A tryptophan on a strand of the target presents a broad aromatic surface to the antibody Fv studied here. The target is a DUF4278 domain-containing protein from Leptolyngbya sp. FACHB-261, possibly a single domain of it. All structures and binding effects below are computed, not measured.

Target: MRTTTFGTLPIGATFYYLGHAAIKLVSGGLNTPGKFKGLHESDHPGWNIYNGDAVIAAQLPDPNREPSSPN

Starting Fv: VH: EVQLQQSGPELVKPGASVKMSCKASGYTFTKYPMHWVKQKPGQGLEWIGFIFPEHDIIKYNEKFKGKATLTSDKSSSTAYMELSSLTSKDSAVYYCARLPTWYESDAYWGQGTTLTVSS VL: DVLMTQTPLSLPVSLGDQASISCRSSQSLDDDNIYVLLEWYLQKPGQSPKLLIYKISNRFSGVPDRFSGSGSGTDFTLKISRVEAEDLGVYYCFQNIGSRFTFGGGTKLEIK

This is the structural model for those sequences.
């Protein structure tokens, strides 16, 4: 998993924000926040986050990648 | 029994720097942001910034960039704040706090560290 | 920058009165959100602040039901239905929008 900023993530991406799993809902603008929700939230709460805020990109499984390969 | 234990009061001269500490216990220190808050005598609360220790993610209030430096020591579960180029305007009580987030609604505050900057 | 303006700055009351404290933001806090991170804290003399209300209207554990929070958009209110001596102190609202944290200026609740 890699530290990046919210703005680099595609909509629908899973990421970690301050230690908890989240999904990107809406991209931010130049001076306006984007939106995310917690991974398992049943309602669609739009928590605000700015494009420049630090997040941890979740490592998505690659279907061609061997499962037990150490990094 | 979450506790935030802050270092003792500081009396310093203008132009110096000071580093104060906030030791966390009763929870997993690296999993939550630690906030710092300033309160001048007889005045309101002012947010300084937070540090998220797991990845050293730091966010500052713009007013405090260049004045405050936030660090942490994961092995001792201790957050630090250093204040530089001190003036009388820096005299205040400084709190560390674990504040509610989008994923949790608990709040815990340290007892405060009194900083007096006097000539 | 989200500014939080509290009114009044000082609120003198008699014990048993209803008290109402206002907090106004410089931009809408729930324009596109179902949940808003807006909190109310009480600081008694010589003590650290204590959480009363989180997410606009939820009472924190152990907070008496005479405290209630409400509001949306730019306008938020804390009400105390019957003020008791233990309620005296300074009340602060606090918001978090995209890790941009701001306290209101405070409202001192004091005996007339």

With each chain numbered sequentially, that tryptophan is W47, met by heavy W102 and light Y35, L37 and K55. Antibody residues are labelled heavy or light; the residues they contact are the target's. Each variant is compared with the parent sequence, the best design up to that point.

## Variant 1: CDR-H3, L1 and L3

The changes are heavy Y103->F + light L37->I + light S99->D. Heavy Y103 hydrogen-bonds to the L18 backbone and lies against L18 and H20, light L37 touches W47, and light S99 hydrogen-bonds to Y17. The variant ranks far worse, with no reliable pose. Removing both hydroxyls may contribute, but no change is isolated.

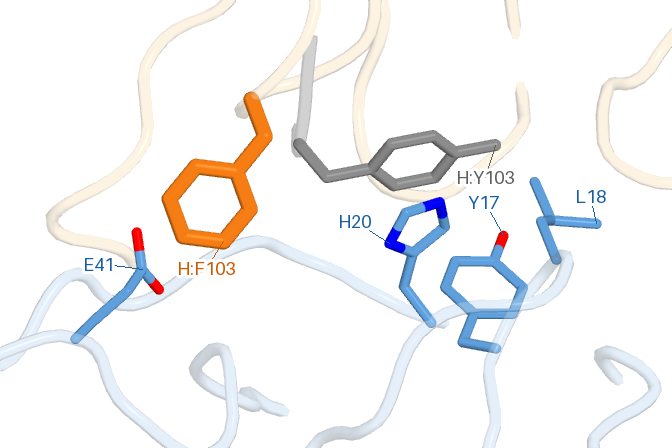
Heavy Y103->F near target Y17, L18, H20 and E41, with the old side chain gray, the new one orange and target residues blue. These views use one predicted model apiece and draw its polar contacts as dashes; the text counts only contacts that most of the models share.

## Variant 2: Peripheral polar residues

Heavy E104->R + light D31->N + light N96->Q alters residues without steady target contacts. Predicted binding is essentially unchanged. The replacements make no lasting contacts either. New hydrogen bonds from the light-chain backbone to N48, Y17 and D53 perhaps offset the lost salt bridges from heavy K59 and light R100 to D53.

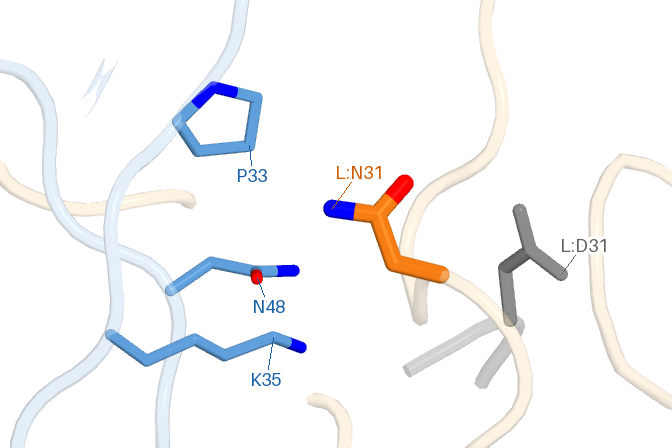
Light D31->N near target P33, K35 and N48.

## Variant 3: Two lysines and an asparagine

In heavy K31->D + light N33->V + light K55->R, the original residues respectively graze L18, hydrogen-bond to the G46 backbone and rest on W47. The combination is predicted to destabilize the complex greatly. No dependable pose emerges, leaving the cause open.

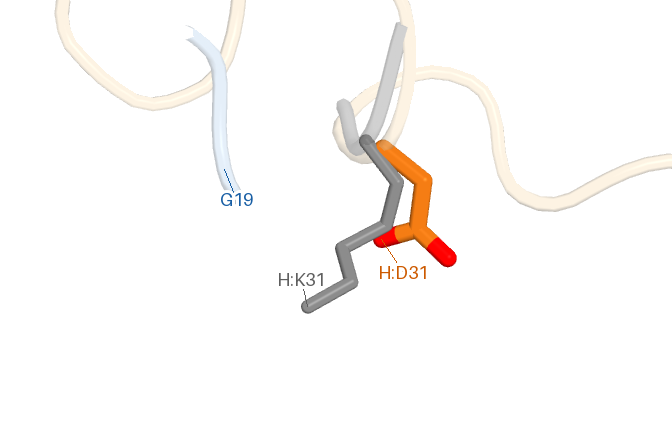
Heavy K31->D near target G19.

## Variant 4: Contacts with L18 and Y50

Heavy F50->A + heavy Y103->Q + light R100->S replaces two aromatics covering L18 and an arginine that lies on Y50 and pairs with D53. It ranks far worse and cannot be placed confidently. Stripping both rings from the hydrophobic leucine is a plausible cause.

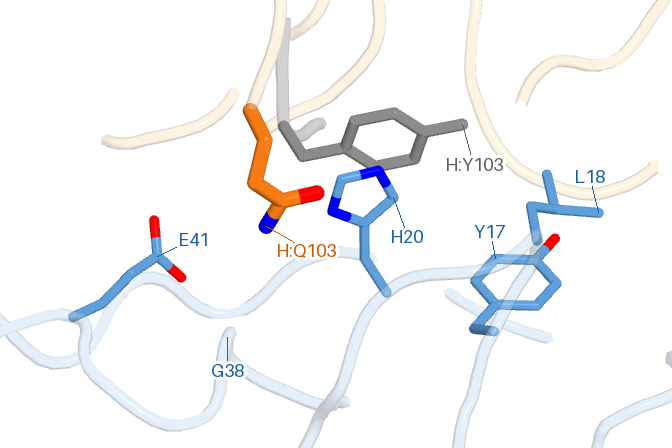
Heavy Y103->Q near target Y17, L18, H20, G38 and E41.

## Variant 5: Lysine at light 33

Light N33->K replaces the asparagine hydrogen-bonded to the G46 backbone. The ranking barely moves. The lysine finds no steady partner, and light R100 loses its salt bridge to D53, suggesting that neither interaction is essential.

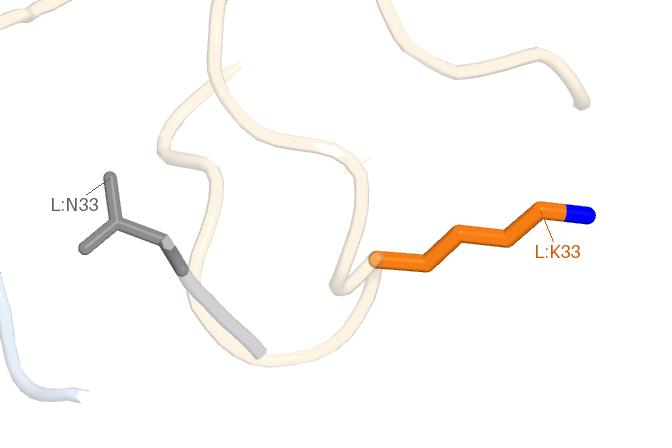
Light N33->K, with no target residue close enough to draw.

## Variant 6: Three aliphatic residues

Heavy I57->S + light L37->G + light I97->M changes side chains that touch A54, W47 and N48, respectively. This is predicted to weaken binding severely, and no trustworthy pose results. Serine and glycine offer much less nonpolar surface, which may explain the loss.

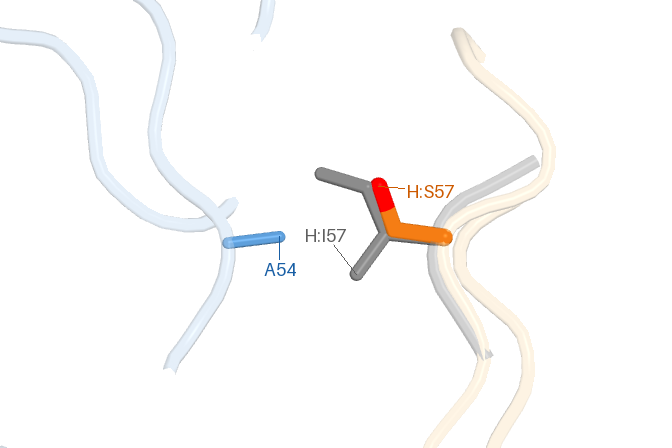
Heavy I57->S near target A54.

## Variant 7: CDR-H1, H2 and L1

The changes are heavy K31->L + heavy F52->I + light D32->F. Heavy K31 brushes L18, heavy F52 covers L18 and G19, and light D32 has no steady contact. The variant ranks far worse, with its placement uncertain. Isoleucine may cover the target loop less well than a flat ring, though the other changes could equally be responsible.

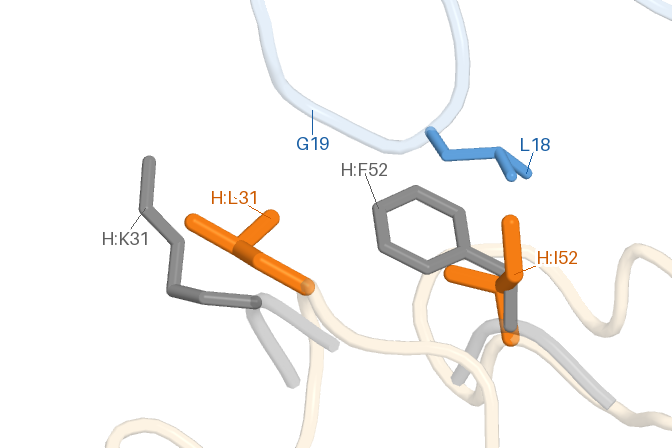
Heavy F52->I and heavy K31->L near target L18 and G19.

## Variant 8: Arginine at heavy 31

Heavy K31->R keeps the charge of a residue that only skims L18. Predicted binding stays about level. The arginine lies against G19 and hydrogen-bonds to its backbone, while the light R100 salt bridge to D53 disappears, possibly cancelling any benefit.

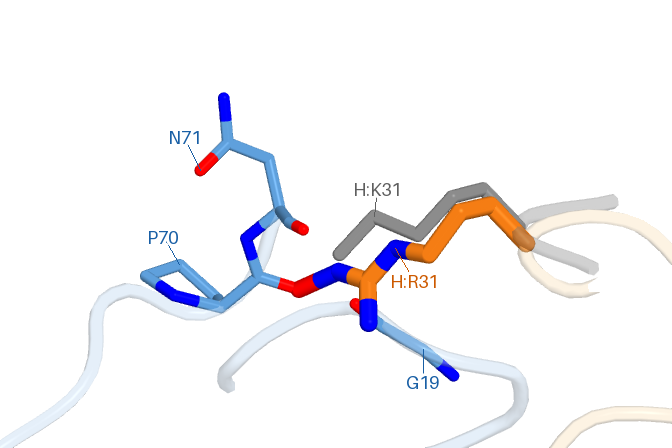
Heavy K31->R near target G19, P70 and N71.

## Variant 9: Two tyrosines and an arginine

Heavy Y103->K + light Y35->D + light R100->V alters contacts with L18 and H20, with P45 and W47, and with Y50 and D53, respectively. It ranks about the same as the parent sequence. Heavy K103 keeps H20, light V100 keeps Y50, and light D35 touches W47 and H44, hydrogen-bonding to the latter. That bond may help offset the lost interactions with L18, D53 and, from light S99, Y17. In this combination, neither tyrosine is indispensable.

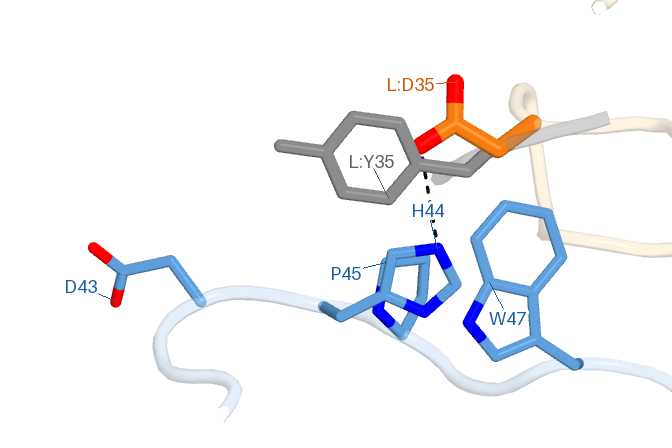
Light Y35->D near target D43, H44, P45 and W47.

## Variant 10: CDR-H3, L2 and L3

Heavy Y103->I + light K55->D + light I97->N replaces the residues meeting L18 and H20, W47, and N48, respectively. It is predicted to destabilize the complex sharply, leaving no credible pose. One possibility is that aspartate cannot match the long lysine chain against the W47 ring.

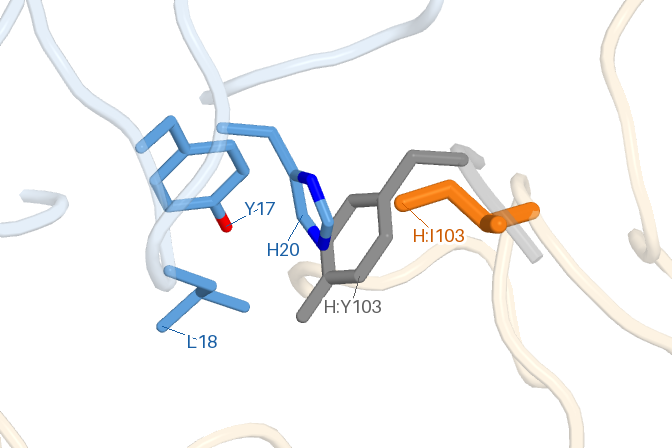
Heavy Y103->I near target Y17, L18 and H20.

## Variant 11: Isoleucine at light 33

Light N33->I puts a nonpolar side chain in place of the one bonded to the G46 backbone. Predicted stability is little altered. The isoleucine settles against P45 instead. This tolerance suggests that the similar valine was not the main problem in variant 3.

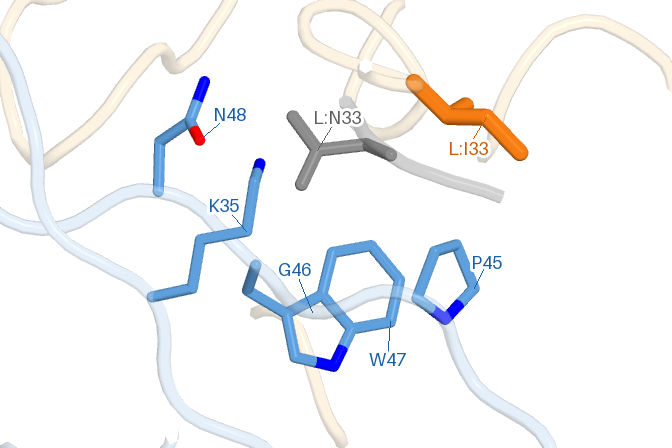
Light N33->I near target K35, P45, G46, W47 and N48.

## Variant 12: CDR-L1 and L3

Light D31->N + light I34->S + light N96->Q involves only residues lacking steady contacts. The variant is predicted to strengthen binding and becomes the parent sequence.

Light S34 hydrogen-bonds to K35 and N48, which light N31 grazes, while light Q96 stays out of contact. The backbones of light D32, Y35 and G98 gain hydrogen bonds to K35, G46 and Y17, respectively, although both salt bridges to D53 are lost. A small hydroxyl side chain plausibly suits this polar patch. Variant 2 shares the other two changes, which points toward the serine, but its additional heavy E104->R prevents a clean attribution.

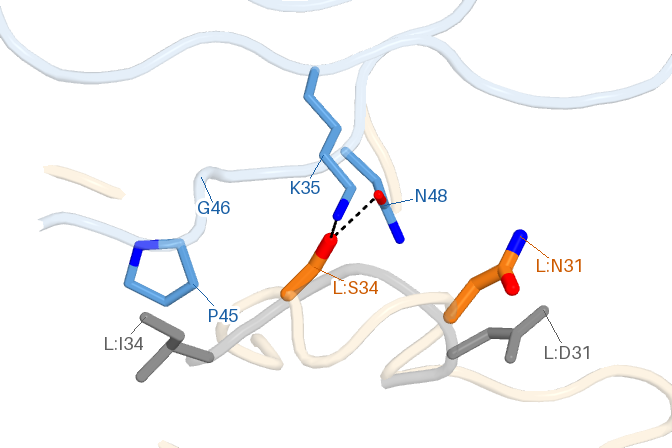
Light I34->S and light D31->N near target K35, P45, G46 and N48.

## Variant 13: CDR-H2, L1 and L3

The changes are heavy I57->V + light L37->R + light G98->A. Heavy I57 now touches A54 and I56, light L37 meets W47, and the light G98 backbone hydrogen-bonds to Y17 and N48. The variant ranks far worse.

Heavy V57 reaches only A54, and light R37 stays on W47. Light A98 presses against N48, I49 and Y50 without the glycine's hydrogen bonds, and the light S99 backbone loses Y17. The added methyl may displace a closely fitted loop, though its effect is not isolated.

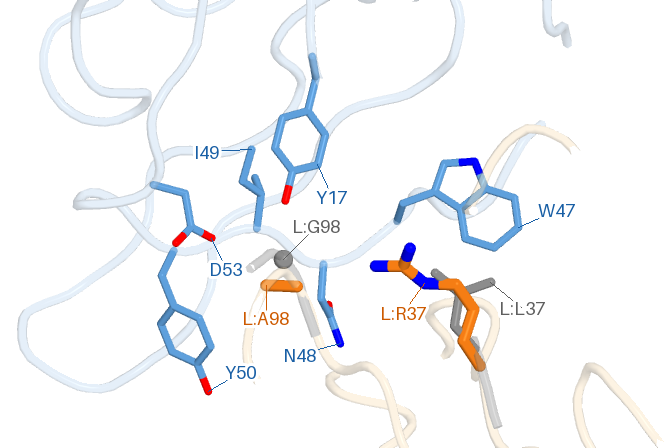
Light G98->A and light L37->R near target Y17, W47, N48, I49, Y50 and D53.

## Variant 14: Threonine at light 36

Light V36->T adds polarity to a residue with no steady target contact. It is predicted to stabilize the complex and is carried forward. The threonine makes no steady contact either, but heavy K59 regains D53, heavy W102 reaches A22 and light Y35 lies against G46. Light S34 loses K35 and light Y35 leaves H44. The effect appears indirect, perhaps through the shape of CDR-L1.

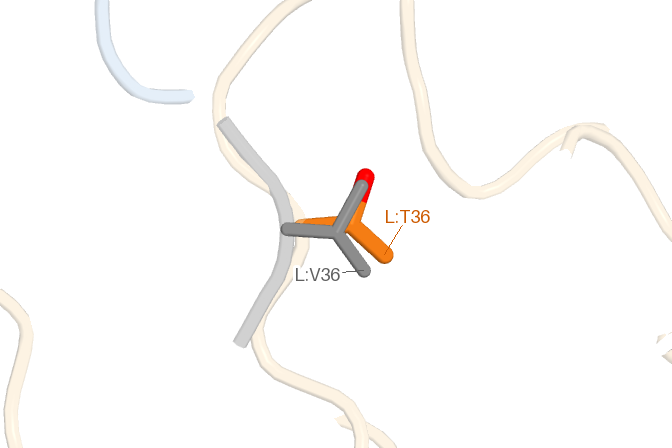
Light V36->T, with no target residue close enough to draw.

## Variant 15: CDR-H3 and L1

Heavy Y103->F + light N31->D + light N33->K changes the tyrosine bonded to the L18 backbone, an asparagine now hydrogen-bonded to P33 and K35, and another that just brushes P45. The variant ranks worse.

Heavy F103 still touches L18 and H20 but lacks the hydrogen bond, and neither new light residue holds a contact. Light D32 loses its backbone bond to K35, and heavy W102 loses A22 and its bond to Y17. Since light N33->K was neutral earlier, the other two changes are the likelier causes.

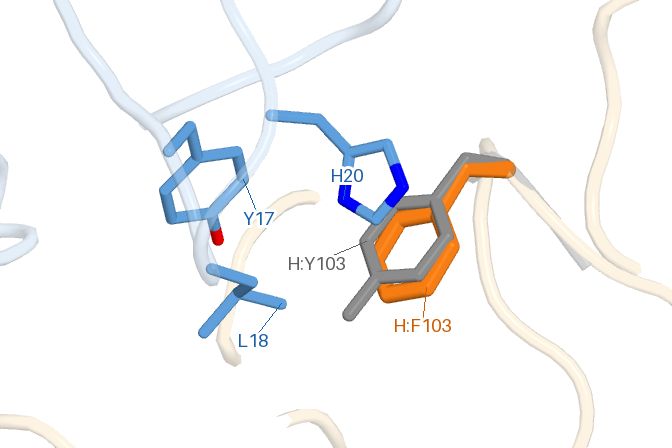
Heavy Y103->F near target Y17, L18 and H20.

## What the target favors

The best design is variant 14, carrying light D31->N + light I34->S + light V36->T + light N96->Q. It ranks far better than the start, with a confidently predicted interface.

Final Fv: VH: EVQLQQSGPELVKPGASVKMSCKASGYTFTKYPMHWVKQKPGQGLEWIGFIFPEHDIIKYNEKFKGKATLTSDKSSSTAYMELSSLTSKDSAVYYCARLPTWYESDAYWGQGTTLTVSS VL: DVLMTQTPLSLPVSLGDQASISCRSSQSLDNDNSYTLLEWYLQKPGQSPKLLIYKISNRFSGVPDRFSGSGSGTDFTLKISRVEAEDLGVYYCFQQIGSRFTFGGGTKLEIK

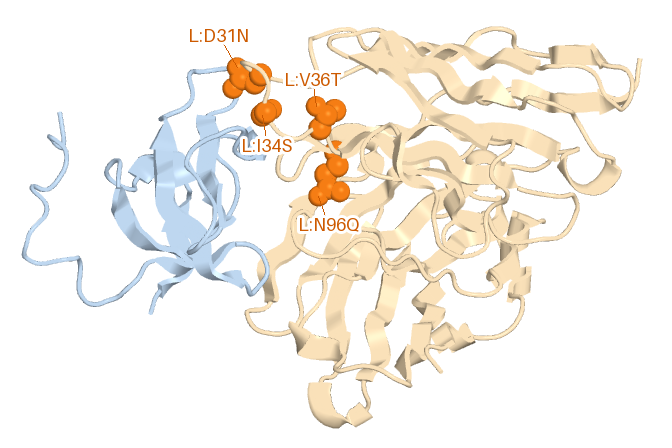
The final complex, with the target pale blue, the binder pale orange and side chains differing from the start as orange spheres.

The predictions favor aromatic cover for target L18 from heavy F50 and F52, and nonpolar contact with W47 from heavy W102 and light L37, supported by light K55. Heavy W102 also spans Y17, H20, A22, F36 and G38, although its importance is never tested. Tyrosine suits heavy 103, with lysine tolerated in one combination. Isoleucines at heavy 57 and light 97 supply packing against target A54 and I56, and P33, N48 and Y50, respectively.

Around target K35, N48 and Y17, the favored chemistry is small and polar: light N31, D32, S34 and S99, with glycine at light 98 for close backbone bonding and threonine at light 36 acting indirectly. Light 33 is permissive, and salt bridges to target D53 appear expendable.

The predictions argue against removing the rings of heavy F50 or F52, shortening heavy I57, or replacing light L37, K55, I97 or G98. Each of these cautions rests on combined changes, so the individual costs remain uncertain.